Mutating a minibinder against a Sulfuracidifex exosome protein

The target is an exosome protein from Sulfuracidifex, or possibly one domain of it.

Target sequence: MSANKERGMKVPSSIEYSALRRYLESEEMKISLLTISVFCHETEDLGKIRKSIELVIPSAVEGEIRSDQVKGHFGNYITLLEYRFSKSLAVKAFQDILNKLSSADMIVIITTLSERMEKSKLYLRFDKQYLVAKGELTLKEGNDVVRIMVSFNGPYKEVIKELKQIASNRAMHNEARSTKLS

Starting binder sequence: MSLVELLAKIFGSEEDLENFAEIAREITKNPSPEKLADLREVIRKLAREYVANSPNRPLIEEVAEALLSMSDEQLLRAADEFAREVLRRARRQ

All structures and effects on binding described here are computed estimates, and none has been measured.

1. The binder's loop residue S2 has no steady contact with the target. What does S to T at position 2 do? The variant is a poorer predicted binder than the starting design. T2 makes no steady contact either, while binder E49 loses target E141 and binder Y50 loses target E115. Nothing local explains these distant changes.

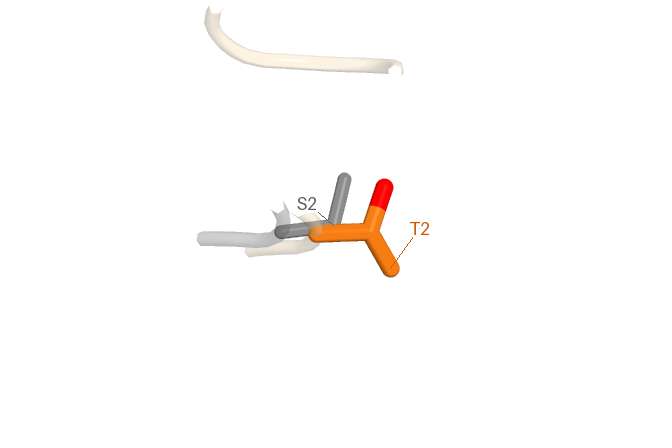
S to T at position 2, with no target residue near enough to draw; close-ups show the old side chain in gray, the new one in orange and target residues in blue. The close-ups each come from a single predicted structure, whose polar contacts are dashed; only those that persist from model to model count as bonds in the text.

2. In the binder's third helix, K45 forms a salt bridge with target D105 and lies against V108. How does K to N at position 45 fare? The modelled interaction gets much weaker, and the binder can no longer be placed with confidence. Asparagine is short and neutral, so it probably replaces neither lysine's charge nor its long stretch of hydrocarbon.

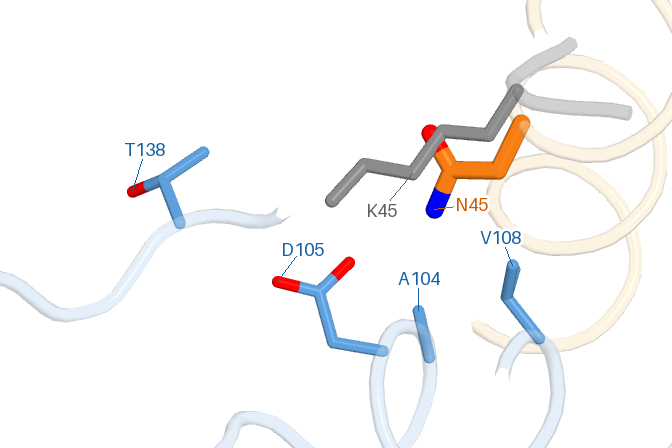
K to N at position 45, laid onto the earlier pose, near target D105 and V108.

3. On the binder's second helix, F20 rests on target T111 and E22 pairs with target K164. What follows from F to I at position 20 with E to A at position 22? This is a far poorer predicted binder, with no reliable bound arrangement. An aromatic ring and a salt bridge disappear together, and either loss could be responsible.

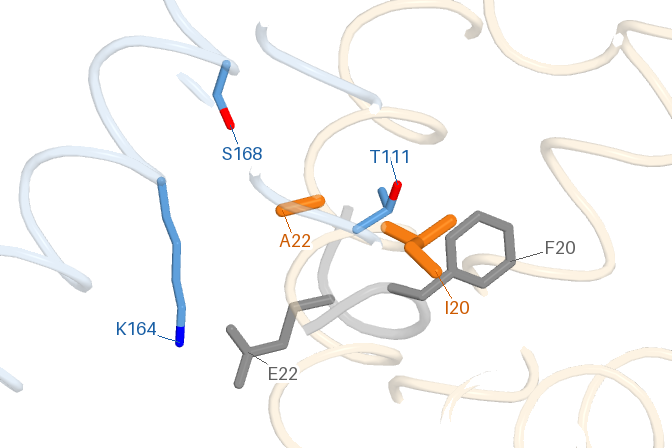
F to I at position 20 and E to A at position 22, with target T111, K164 and S168.

4. Binder E41 lies against target A104, while binder L46 only grazes V108, T111 and T112. Do E to I at position 41 and L to M at position 46 help? The modelled interaction weakens sharply, leaving the binder's placement uncertain. Changed side-chain shapes may disturb the fit of the third helix, but the two effects cannot be separated.

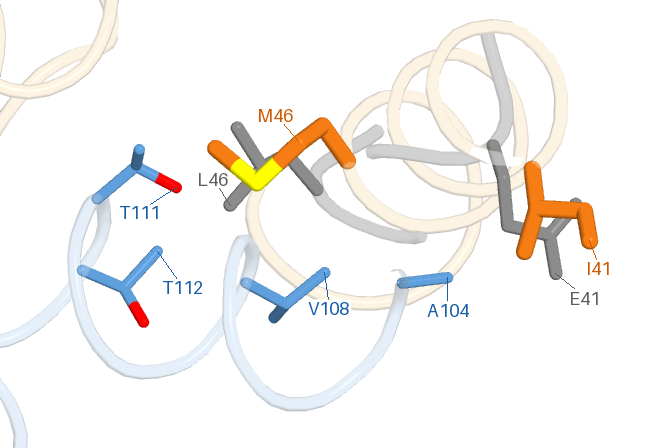
E to I at position 41 and L to M at position 46, with target A104, V108, T111 and T112.

5. Binder E22 forms a salt bridge with target K164. What happens with E to Q at position 22 alone? The result is a much poorer predicted binder. Q22 still hydrogen-bonds to K164, but binder E26 loses target S168 and binder E49 loses target E141. Since glutamine keeps roughly the same shape, the negative charge appears to be what matters.

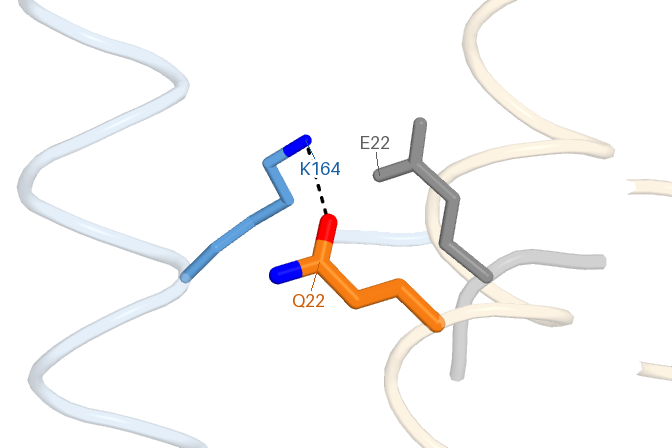
E to Q at position 22, beside target K164.

6. D38, in the binder's third helix, only brushes target S103, A104 and A171. What is the effect of D to G at position 38? The modelled interaction becomes far weaker, and no dependable complex emerges. The slight original contacts hardly explain this. Glycine may destabilize the helix and leave a gap facing the target.

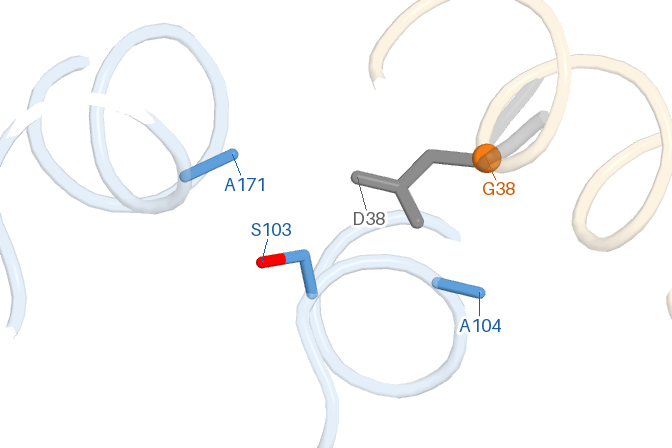
D to G at position 38, laid onto the earlier pose, near target S103, A104 and A171.

7. Binder E34, early in the third helix, makes faint contact with target A171. How does E to W at position 34 compare? It gives a poorer predicted binder. W34 reaches target H173 and N174, but binder E26 loses S168. The bulky ring may gain its peripheral contacts by shifting the neighboring helix.

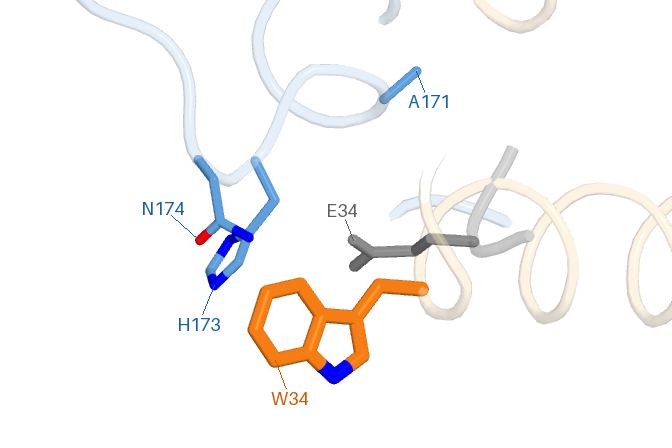
E to W at position 34, with target A171, H173 and N174.

8. Binder D16 sits against target T111, T112 and S114, hydrogen-bonding to S114 and to the backbone of L113 and S114. The binder's loop residue N30 touches target M172. What comes of D to N at position 16 with N to W at position 30? The modelled interaction gets weaker. N16 keeps the hydrogen bonds and adds one to E115, while W30 scarcely meets M172. A charged aspartate may suit backbone NH groups better than an amide does, though the tryptophan could also be the cause.

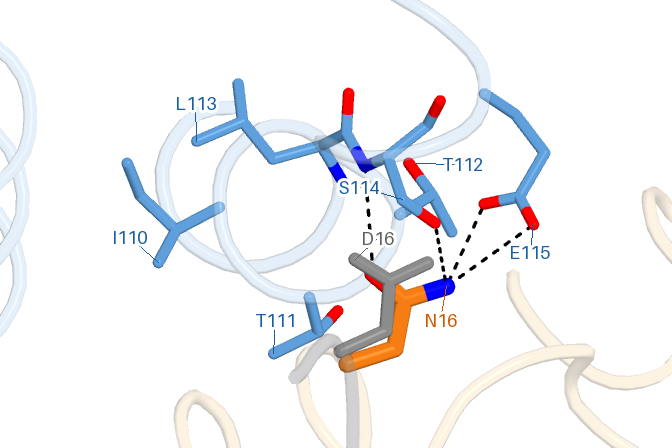
D to N at position 16, beside target residues I110 through E115.

9. G12, in a binder loop, just skims target S114 and E115. What does G to Y at position 12 bring? The variant is a better predicted binder and replaces the starting design as the running best. Y12 lies against target E115, and binder Y50 trades E115 for V108. Binder D16 packs less on S114, and E49 loses its hold on target E141. The ring plausibly covers surface that glycine left open.

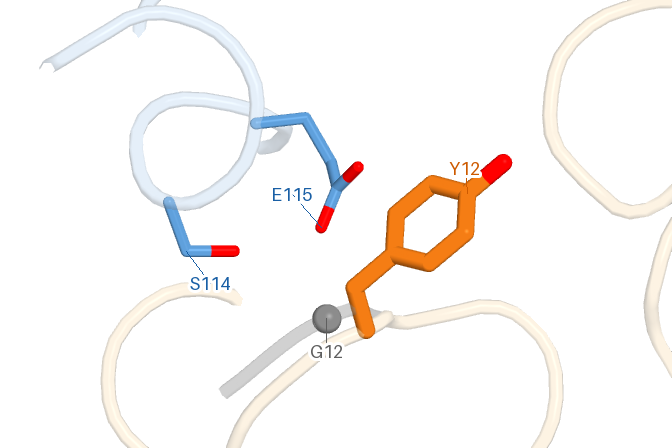
G to Y at position 12, with target S114 and E115.

10. Binder D16 still hydrogen-bonds to target L113 and S114, and binder D38 lightly touches S103 and A104. How do D to L at position 16 and D to H at position 38 fare? Against the running best, the modelled interaction is much weaker, with no trustworthy placement. Leucine's side chain cannot make aspartate's hydrogen bonds, a likely cost, although histidine may also fit badly.

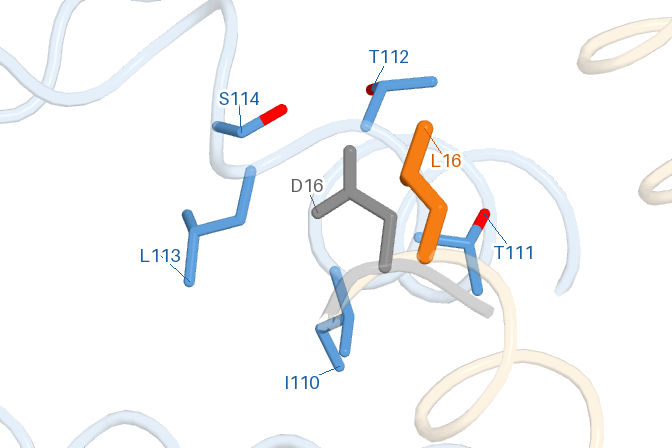
D to L at position 16, laid onto the earlier pose, near target T111, T112, L113 and S114.

11. In the running best, binder K35 rests on target A171, and D38 remains at the fringe of S103 and A104. What about K to A at position 35 with D to V at position 38? The modelled interaction gets stronger, and both mutations are carried forward. V38 settles against S103 and A104, while A35 largely withdraws from A171 and binder I27 now meets it. Binder Y50 loses a hydrogen bond to target R116. A compact nonpolar group probably suits these small target residues, though neither mutation is tested alone.

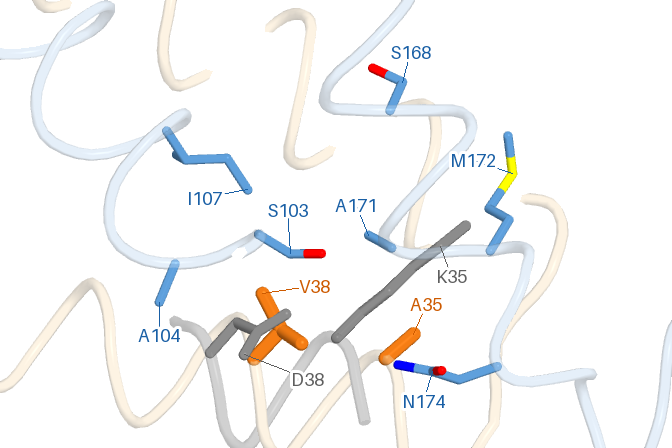
K to A at position 35 and D to V at position 38, with target S103, A104 and A171.

12. Binder D16 retains its hydrogen bonds to target L113 and S114, and binder N30 touches M172. What results from D to S at position 16 with N to L at position 30? The pair makes a far poorer predicted binder. S16 bonds to S114 and the T111 backbone but loses the backbone bonds to L113 and S114, and L30 contacts target K10 instead of M172. Serine may be too short to stand in for aspartate, but the second mutation clouds that reading.

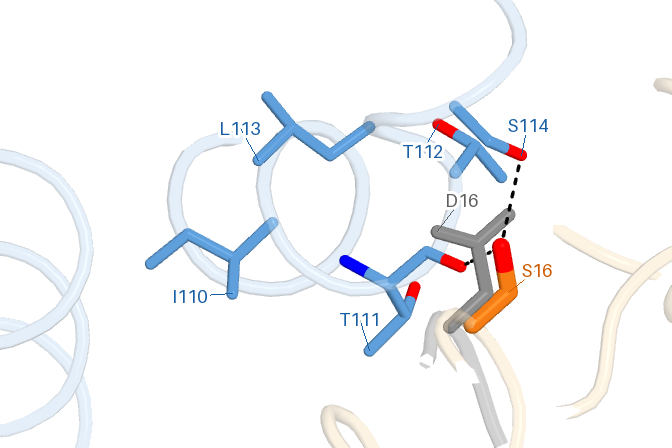
D to S at position 16, with target T111, L113 and S114.

13. L6, in the binder's first helix, has no steady target contact, while E26 in the second lies against target S168. What do L to K at position 6 and E to N at position 26 do? They yield a better predicted binder, which becomes the running best. N26 hydrogen-bonds to S168 and fits against both S168 and M172, while K6 stays clear of the target. The shorter amide is the likelier source of the gain, though an indirect contribution from K6 remains possible.

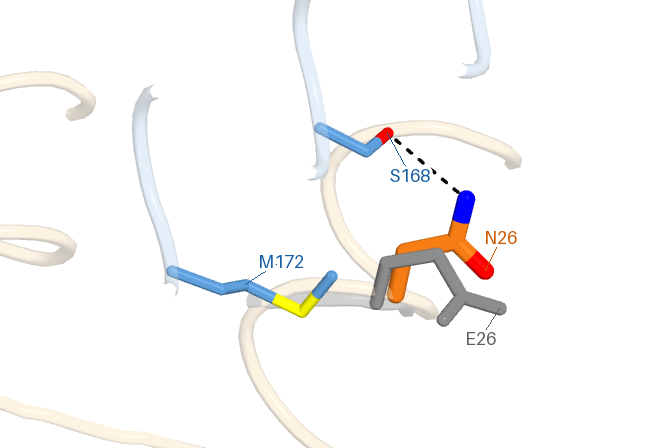
E to N at position 26, with target S168 and M172.

14. Binder E49 grazes target L139 and E141, and the binder's loop residue A52 has no steady partner. How do E to V at position 49 and A to R at position 52 compare? The modelled interaction is about unchanged, so the running best stays. V49 brushes target V108, T112, R116 and E141, and R52 lies against E141 without a salt bridge. These edge contacts seem to add little on balance.

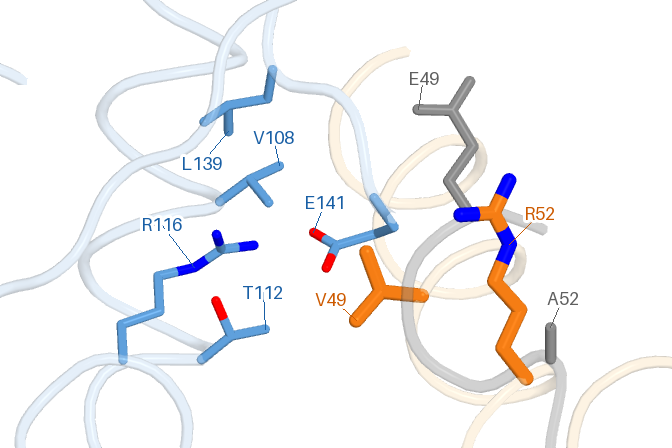
E to V at position 49 and A to R at position 52, with target V108, T112, R116, L139 and E141.

15. Binder E41 rests on target A104, and binder L46 now rests on V108. What is the effect of E to A at position 41 with L to V at position 46? The modelled interaction gets weaker. Both shorter side chains keep only faint contact with their partners. Lost reach is a plausible cause, although the failure of isoleucine and methionine here suggests that shape matters too.

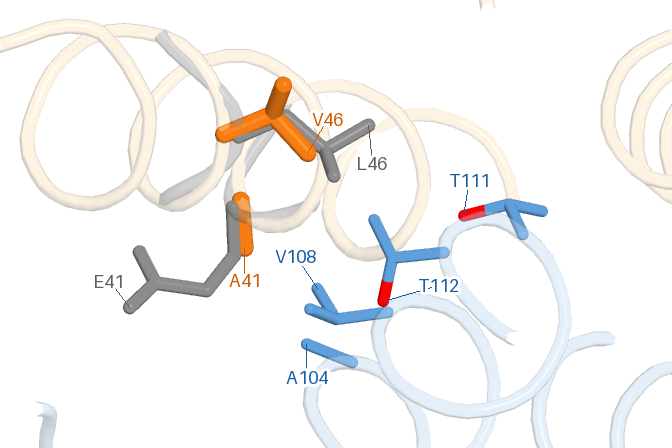
E to A at position 41 and L to V at position 46, with target A104, V108, T111 and T112.

16. Binder E34 now touches target N174, and V38 nestles against S103, A104 and A171. What follows from E to N at position 34 with V to Y at position 38? The variant is a much poorer predicted binder. N34 moves to target E175, while Y38 keeps S103 and A171, gives up A104, and extends to N174 and E175. Tyrosine may be too large for the space valine fills, though N34 could share the blame.

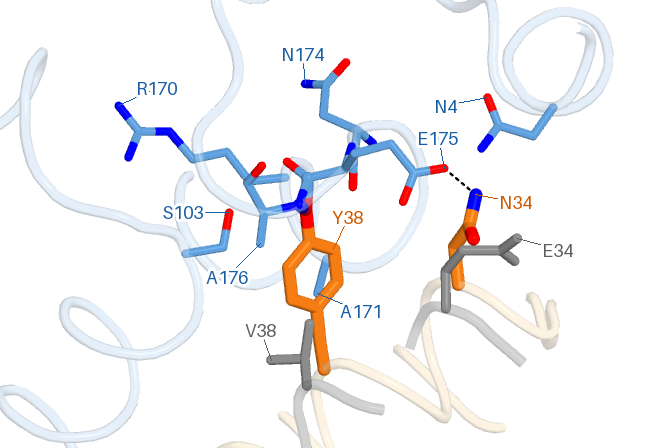
E to N at position 34 and V to Y at position 38, with target S103, A171, N174 and E175.

17. The binder's loop residue N53 has no steady target contact. Does N to H at position 53 matter? The modelled interaction stays much the same, and the mutation is not kept. H53 finds no lasting partner either, consistent with a position outside the interface.

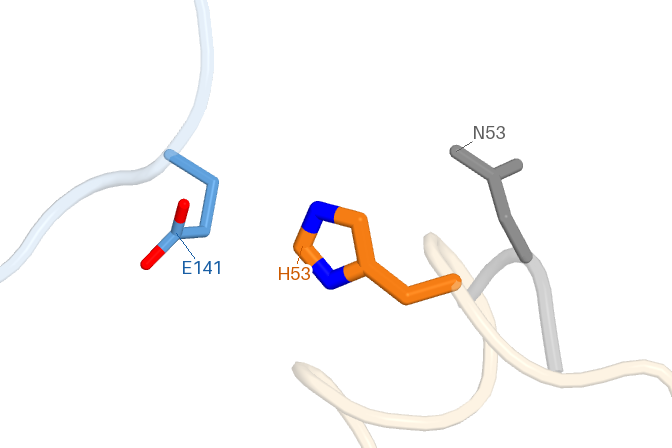
N to H at position 53, near target E141.

18. F11, in a binder loop, lies on target T111, and I27 in the second helix lies on A171. How do F to L at position 11 and I to Y at position 27 fare? The outcome is a poorer predicted binder. L11 hardly reaches T111. Y27 keeps A171, adds I107 and hydrogen-bonds to the A167 backbone, but binder V38 loses A171. Reduced coverage of T111 or crowding near V38 may outweigh the new contacts.

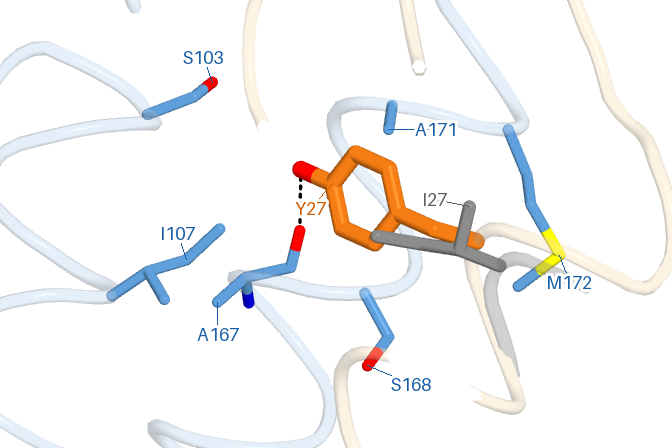
I to Y at position 27, with target I107, A167 and A171.

The best design overall comes from variant 13 and is a far better predicted binder than the start, with a confidently modelled interface. It carries L to K at position 6, G to Y at position 12, E to N at position 26, K to A at position 35 and D to V at position 38.

Final binder sequence: MSLVEKLAKIFYSEEDLENFAEIARNITKNPSPEALAVLREVIRKLAREYVANSPNRPLIEEVAEALLSMSDEQLLRAADEFAREVLRRARRQ

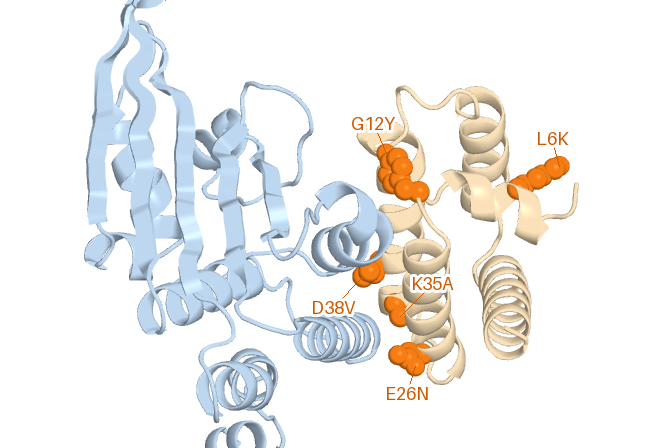
The final complex, with the target in pale blue, the binder in pale orange and side chains that differ from the start as orange spheres.

The predictions favor a nonpolar center framed by well-matched polar groups. Binder F11 and F20 cover target T111, I23 and V42 meet I107, and L46 and Y50 meet V108. The clearest polar preferences are a negative charge at binder position 22 for target K164 and a long, positive side chain at position 45 for D105. Binder N19 also hydrogen-bonds to K164 and the I110 backbone. Aspartate appears best at position 16, facing the L113 and S114 backbone, although it was never changed alone.

The modelled gains come with a tyrosine at position 12 over target T112 and E115, a compact nonpolar residue at 38 against S103, A104 and A171, and a short amide at 26 for S168. The last two each arrived with a second mutation.

The predictions argue against neutralizing either salt bridge, placing glycine at 38 or placing tryptophan at 34. Less certainly, they disfavor large rings at 27 and 38 and shorter side chains at 11, 41 and 46. Extra contacts at the rim do not by themselves make a better predicted binder.